The starting design is a 76-residue minibinder that rests its second helix and second strand against a TRAM domain-containing protein from the PVC group. All structures and binding effects described here are computed, and none has been measured.

Target sequence: MSAKLPRYKAGDVVSVTRAEDPKPKSGKARVWFVADDGFGGVVTGGTPPDIEIGASIQLEVAAVMQHGGYNFRVPKGKAQARK

Starting design: SVEVLVEEVDVDNYTEEDLERKIERLRRKYGLDEDDASMARAAFRFARRNGMANQMIPLKDGRILVIRFRRVRRSQ

In silico complex, binder last:
Amino acid sequence: MSAKLPRYKAGDVVSVTRAEDPKPKSGKARVWFVADDGFGGVVTGGTPPDIEIGASIQLEVAAVMQHGGYNFRVPKGKAQARK
Amino acid sequence: SVEVLVEEVDVDNYTEEDLERKIERLRRKYGLDEDDASMARAAFRFARRNGMANQMIPLKDGRILVIRFRRVRRSQ
């Protein structure tokens, strides 16, 4: 049973799937990702990963936001682990 | 606490025209804008390909509308 509201919180690293741009009429094309709870969002503060629509990647939840559910960022955890 | 309204869309039982009618009803009832409509269309297509998508829309009156787009396996 799917959650009614976003399941994840800031700091969670989640699997997301790239979706088609949901707002082609709003001007700038967006790179949209959907988490496994069905809620989606964009990457903030950096360049979104350039993966195919339908492909999956892990992103960190940067914030839980009203529209789209989430803002994401590239997770620091893999890079942080090198230290 | 915040009131959450849930609308279910079984994406295999909705044509795109059915979706447009639903969007129109929701826009009239809740004042959704064109960005909300574009998001709904994208979520519908994503759910048809991938099984599920949700759209959360904070409403002007303080409620939250969640539209759940799902490919529901109907075996009953």
């Amino acid at each position: 049973m799917s959650a009614k509201l976003p399941r994840y919180k800031a700091g969670d690293v989640v699997s997301v799937t790239r979706a088609e741009d949901p707002k082609p009429k709003s001007g700038k094309a967006r790179v949209w990702f959907v988490a496994d709870d069905g809620f989606g969002g964009v990457v903030t503060g950096g360049t979104p990963p350039d993966i195919e629509i339908g492909a999956s990647i892990q992103l960190e939840v940067a914030a839980v936001m009203q529209h789209g559910g989430y803002n994401f960022r590239v997770p620091k955890g893999k890079a942080q682990a090198r230290k | 606490s915040v009131e959450v309204l849930v609308e279910e869309v079984d994406v295999d039982n909705y044509t795109e025209e059915d979706l447009e009618r639903k969007i129109e009803r929701l826009r009239r009832k809740y004042g959704l804008d064109e960005d909300d409509a574009s998001m709904a269309r994208a979520a519908f297509r994503f759910a048809r390909r991938n099984g599920m998508a949700n759209q959360m829309i904070p409403l002007k009156d303080g409620r939250i509308l969640v539209i759940r787009f799902r490919r529901v396996r109907r075996s009953q």

Along binder helix 2, M39 and A42 lie against target P22, and F46 covers target T17, A19 and V34. Salt bridges flank these contacts, joining binder E34 to target K25 and binder R45 and R49 to target E20. On binder strand 2, N54 hydrogen-bonds to the backbone of target D37 and G38, while M52, M56 and P58 supply packing.

The first step combines the binder swaps M39K, R49N, A53G and V66F, and the predicted effect is strongly negative. They put a charge where M39 meets target P22, K23 and W32, remove the R49 salt bridge, make strand 2 more flexible and add bulk beside target F39. No reliable binding arrangement emerges, and no single swap can be blamed.

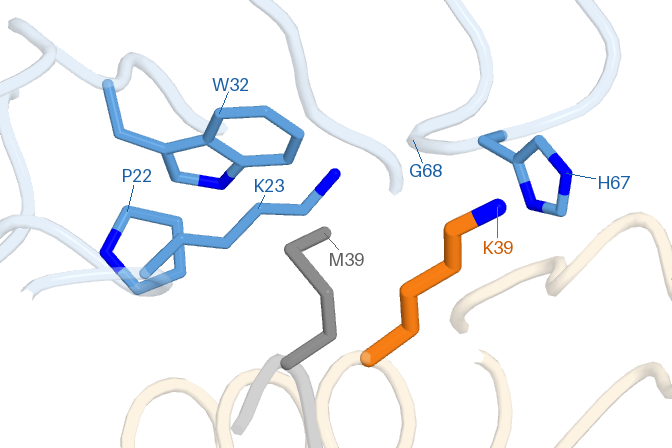
M39K is overlaid on the parent pose near target P22, K23 and W32, with the old side chain gray, the new one orange and target residues blue. The close-ups each come from a single predicted structure, whose polar contacts are dashed; the text counts only contacts that most of the models share.

With F46W, in helix 2, the modelled interaction gets much weaker. The phenylalanine covers target T17, A19 and V34, whereas the tryptophan variant cannot be placed with confidence. This small, mostly nonpolar patch may not accommodate the larger ring system.

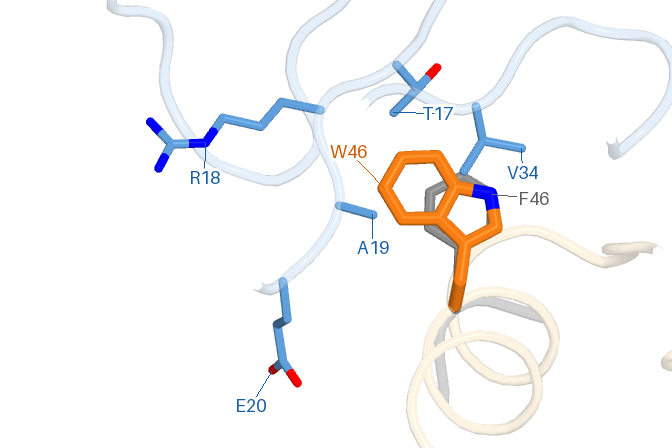
F46W is overlaid on the parent pose beside target T17, A19 and V34.

N50D, further along that helix, has a large negative predicted effect. The asparagine only grazes target T17, and the variant has no dependable pose, so contacts explain little. An added negative charge may be unwelcome on a face that carries target E20 and D37.

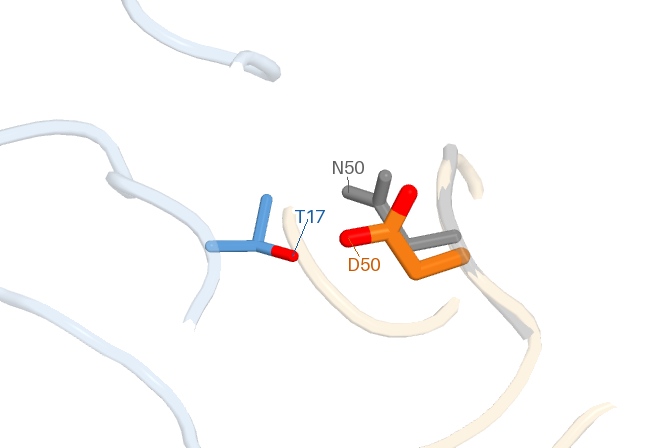
N50D is overlaid on the parent pose next to target T17.

The next step, A42D, makes the modelled interaction far weaker. The alanine in helix 2 lies against target P22, and with aspartate the binder's placement becomes uncertain. The likely cost is pressing a carboxylate, which prefers water, against a nonpolar proline ring.

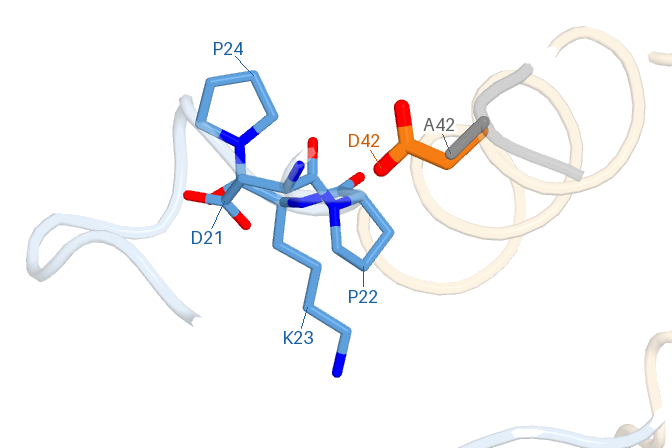
A42D is overlaid on the parent pose by target D21, P22 and K23.

For N50V, the predicted effect is strongly negative. The original faint contact with target T17 does not explain why no clear complex forms. Since neutral valine fails as aspartate does, charge cannot be the whole reason; both are relatively poor helix formers, which may matter here.

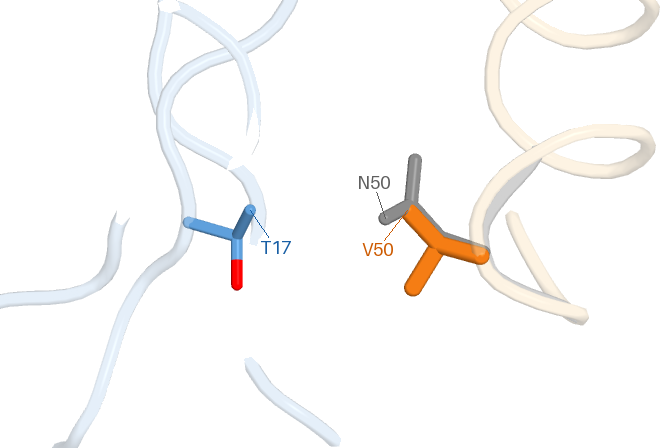
N50V is shown with target T17.

M39I makes the modelled interaction stronger, and this variant becomes the parent sequence. The methionine in helix 2 spreads over target P22, K23 and W32, while isoleucine concentrates on W32. Nearby, binder D35 leaves target K23, settles against K25 and gains a salt bridge to R30. A compact hydrophobic side chain plausibly seats this end of the helix better.

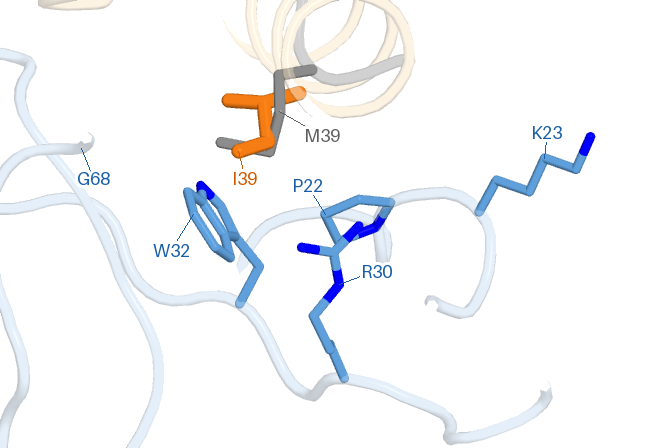
M39I is shown among target P22, K23, R30 and W32.

Together, V4I, S38D, F46L and N54R have a large negative predicted effect. In the parent sequence, V4 touches target L5, S38 touches target K23, F46 covers the patch around target A19, and N54 bonds to the target backbone. The variant finds no convincing position. Losing the aromatic ring or the asparagine could be responsible, but this step does not separate the causes.

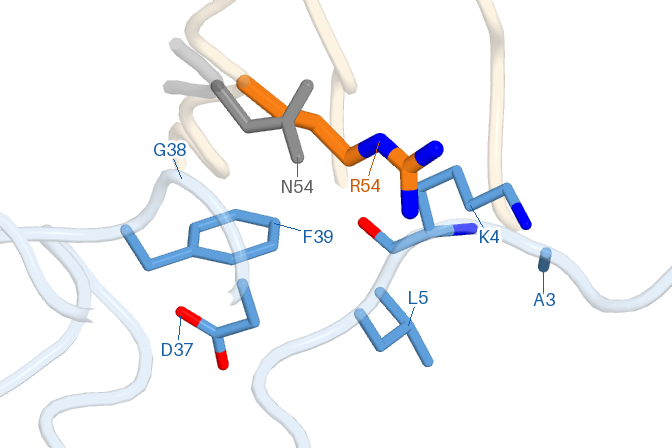
N54R is overlaid on the parent pose near target D37, G38 and F39.

When R49K, M56F, I64V and S75R are combined, the modelled interaction gets much weaker. R49 pairs with target E20 and M56 fits against target P6 and F39, whereas I64 only brushes target L5 and loop residue S75 has no lasting contact. A rigid ring at position 56 might crowd its site, though with several swaps and no trustworthy pose this remains conjecture.

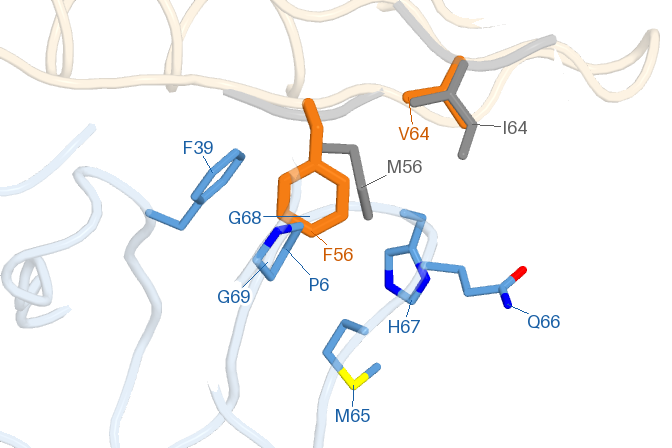
M56F and I64V are overlaid on the parent pose near target P6, F39 and G68.

S38D alone has a negative predicted effect. The serine in helix 2 rests against target K23, but aspartate only skims P22, and binder D35 loses its packing on target K25. Although this target loop is rich in lysine, the new acid gains no salt bridge.

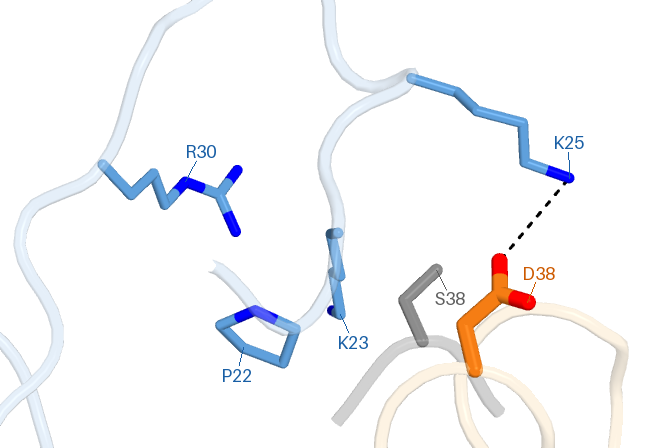
S38D is shown with target P22, K23, K25 and R30.

At the same position, S38L weakens the modelled interaction. Leucine keeps the contact with target K23, and binder V66 gains one with target F39. However, binder D35 turns to pair with target K23, giving up its packing on K25 and its bridge to R30. Both replacements disturb D35, suggesting that a small serine leaves its neighbor better placed.

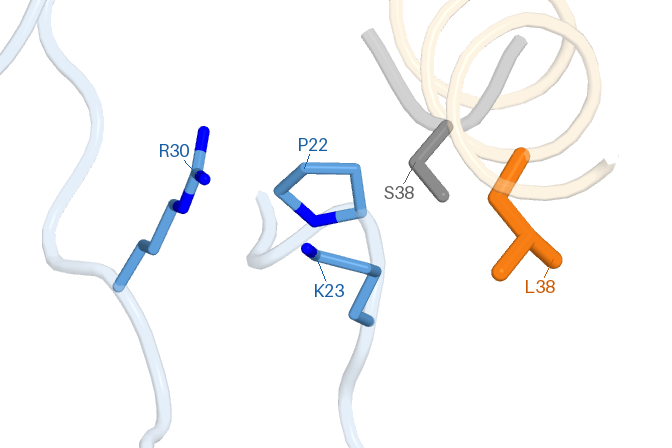
S38L is shown with target P22, K23 and R30.

A step with A42F, R45Y, F46W and V66M gives a strongly negative predicted effect. It loads helix 2 with large rings facing target P22, E20 and A19, removes the charge of R45, and alters a light strand 3 contact near target K4. The binding geometry is left unresolved. F46W is already very damaging alone, so the part played by the others is unknown.

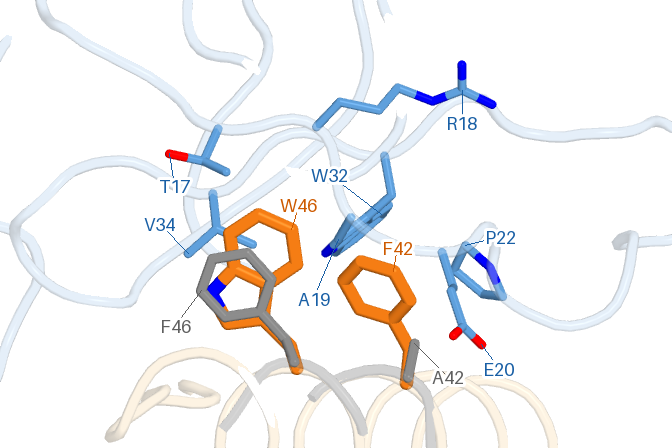
F46W and A42F are overlaid on the parent pose near target A19, P22, W32 and V34.

With A42V, the modelled interaction gets much stronger, and the swap joins M39I in the parent sequence. Alanine reaches only target P22, while valine packs against both E20 and P22. Binder S38 gains a hydrogen bond to the backbone of target K23, although binder R49 loses its bridge to target E20. A modest increase in nonpolar bulk seems to fill space that charged aspartate cannot usefully occupy.

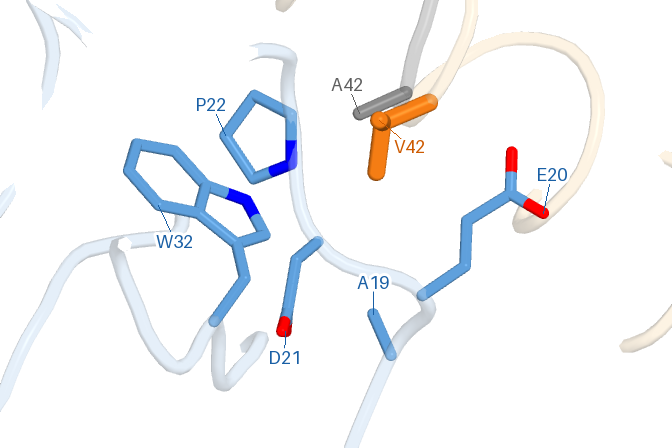
A42V is shown with target A19, E20, P22 and W32.

D18E, in helix 1, leaves the modelled interaction essentially unchanged and is not kept. Neither acid makes steady contact with the target. Binder R45 loses its packing against target E20, with no evident cost.

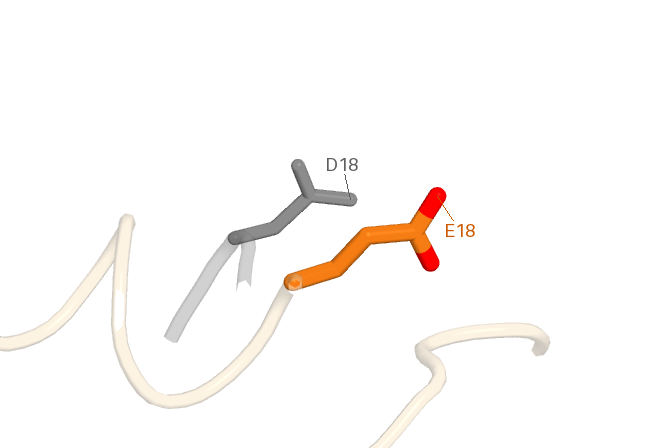
D18E is shown with no target residue close enough to draw.

The combination of S38I, M52N, N54Q and P58A has a large negative predicted effect. It replaces the serine bonded to target K23 and alters strand 2 along its length, where M52 lies on target D37 and G38, N54 bonds to their backbone, and P58 meets target Q66 and H67. The variant cannot be positioned reliably, and any of these swaps could contribute.

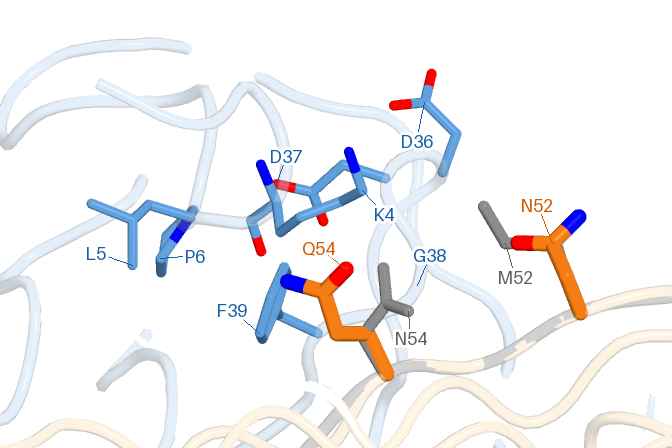
N54Q and M52N are overlaid on the parent pose near target D37, G38 and F39.

For R68I, on strand 3, the predicted effect is about neutral, and the parent sequence stays as it is. Arginine has no persistent contact, isoleucine just reaches target K4, and binder R45 again loses packing on target E20. Position 68 appears peripheral.

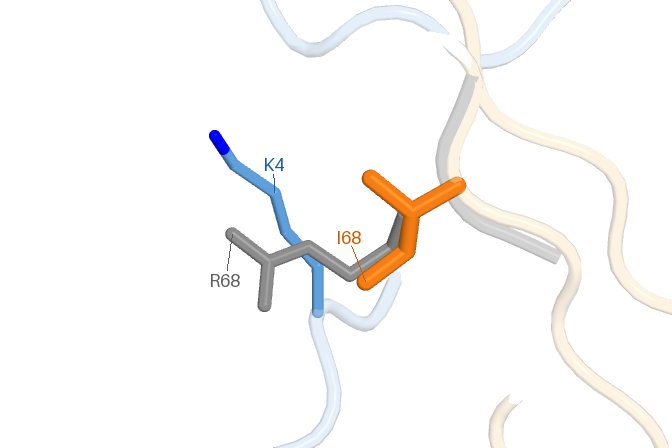
R68I is shown beside target K4.

N54L makes the modelled interaction far weaker. On strand 2, the asparagine bonds to the backbone of target D37, pairs main chain to main chain with G38 and touches F39. Leucine could in principle keep the main-chain bond, but its side chain cannot hydrogen-bond. The absence of a well-defined complex suggests that the amide helps hold this strand in place.

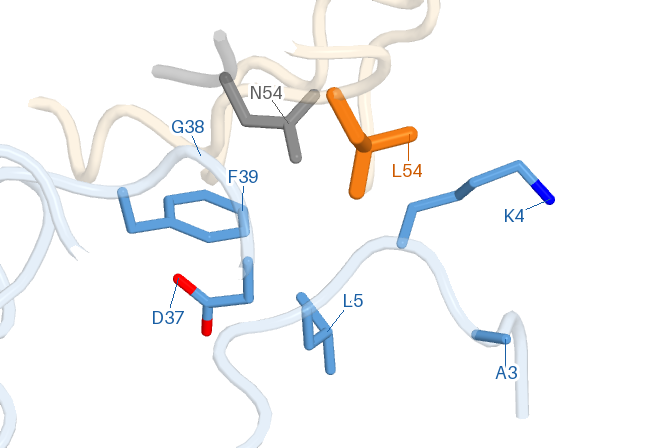
N54L is overlaid on the parent pose beside target D37, G38 and F39.

Introducing D10P, I23L, D33S and N50K gives a positive predicted effect, and all four enter the parent sequence. Positions 10, 23 and 33 make no steady target contact before or after. Position 50 has none as asparagine, but lysine reaches target G54 and hydrogen-bonds to its backbone. Binder R49 regains its bridge to target E20, while binder R45 loses packing there. Lysine is longer and more helix-friendly than aspartate or valine, making it a plausible contributor, but no variant isolates it.

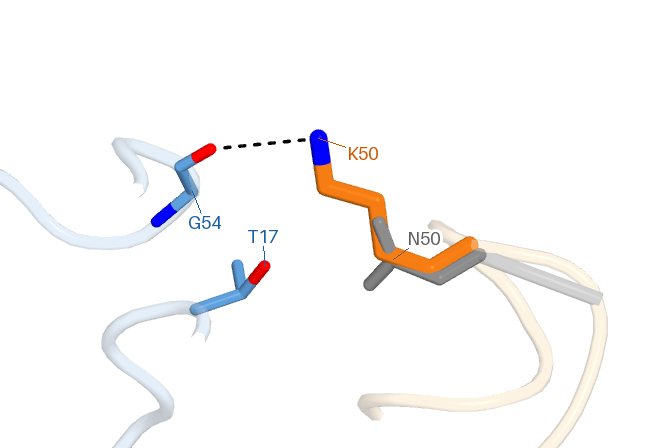
N50K is shown with target T17 and G54.

With D35T, in helix 2, the modelled interaction gets weaker. Aspartate forms salt bridges to target K25 and R30, whereas threonine only grazes P24 and R30. Binder E34 picks up contacts with target P24 and K25, but binder S38 and K50 lose their hydrogen bonds to the target backbone. The negative charge probably helps position the whole helix.

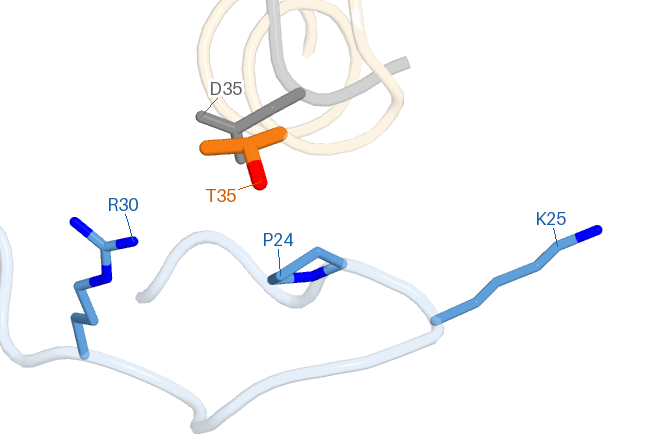
D35T is shown with target P24, K25 and R30.

P58A, on strand 2, has a strongly negative predicted effect. Proline sits against target H67, and the alanine variant has no assured placement. The ring may provide both a packing surface and a backbone constraint that alanine lacks.

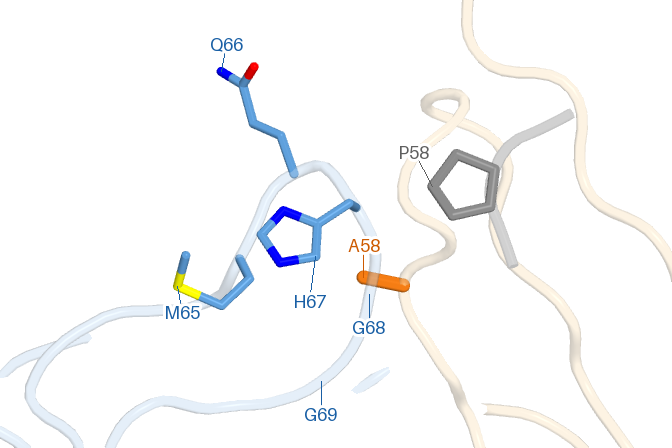
P58A is overlaid on the parent pose near target Q66, H67 and G68.

The best design overall carries D10P, I23L, D33S, M39I, A42V and N50K. Its interface is confidently predicted, and its modelled interaction is much stronger than that of the starting design.

Final design: SVEVLVEEVPVDNYTEEDLERKLERLRRKYGLSEDDASIARVAFRFARRKGMANQMIPLKDGRILVIRFRRVRRSQ

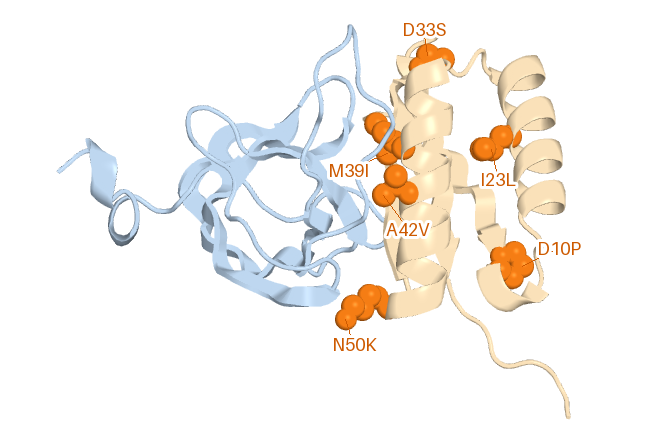
The final complex is shown with the target pale blue, the binder pale orange and the side chains that differ from the start as orange spheres.

Against this target, the predictions favor a helix with closely sized nonpolar side chains: isoleucine at binder position 39 against target P22 and W32, valine at 42 against target E20 and P22, and phenylalanine at 46 over target T17, A19 and V34. Beside this core, they favor an acid at binder position 35 for target K25 and R30, and a small serine at 38 for the backbone of target K23. Binder R45 and R49 pair with target E20, and binder K50 reaches target G54, although their individual value is less certain.

On strand 2, the predictions favor asparagine at 54 for the backbone of target D37 and G38, and proline at 58 against target H67. Binder M52, M56, I64 and V66 add packing, but none is tested alone. The swaps they disfavor put an acid at 38 or 42, enlarge 38 to leucine or 46 to tryptophan, place aspartate or valine at 50, or remove the charge of D35, the amide of N54 or the ring of P58.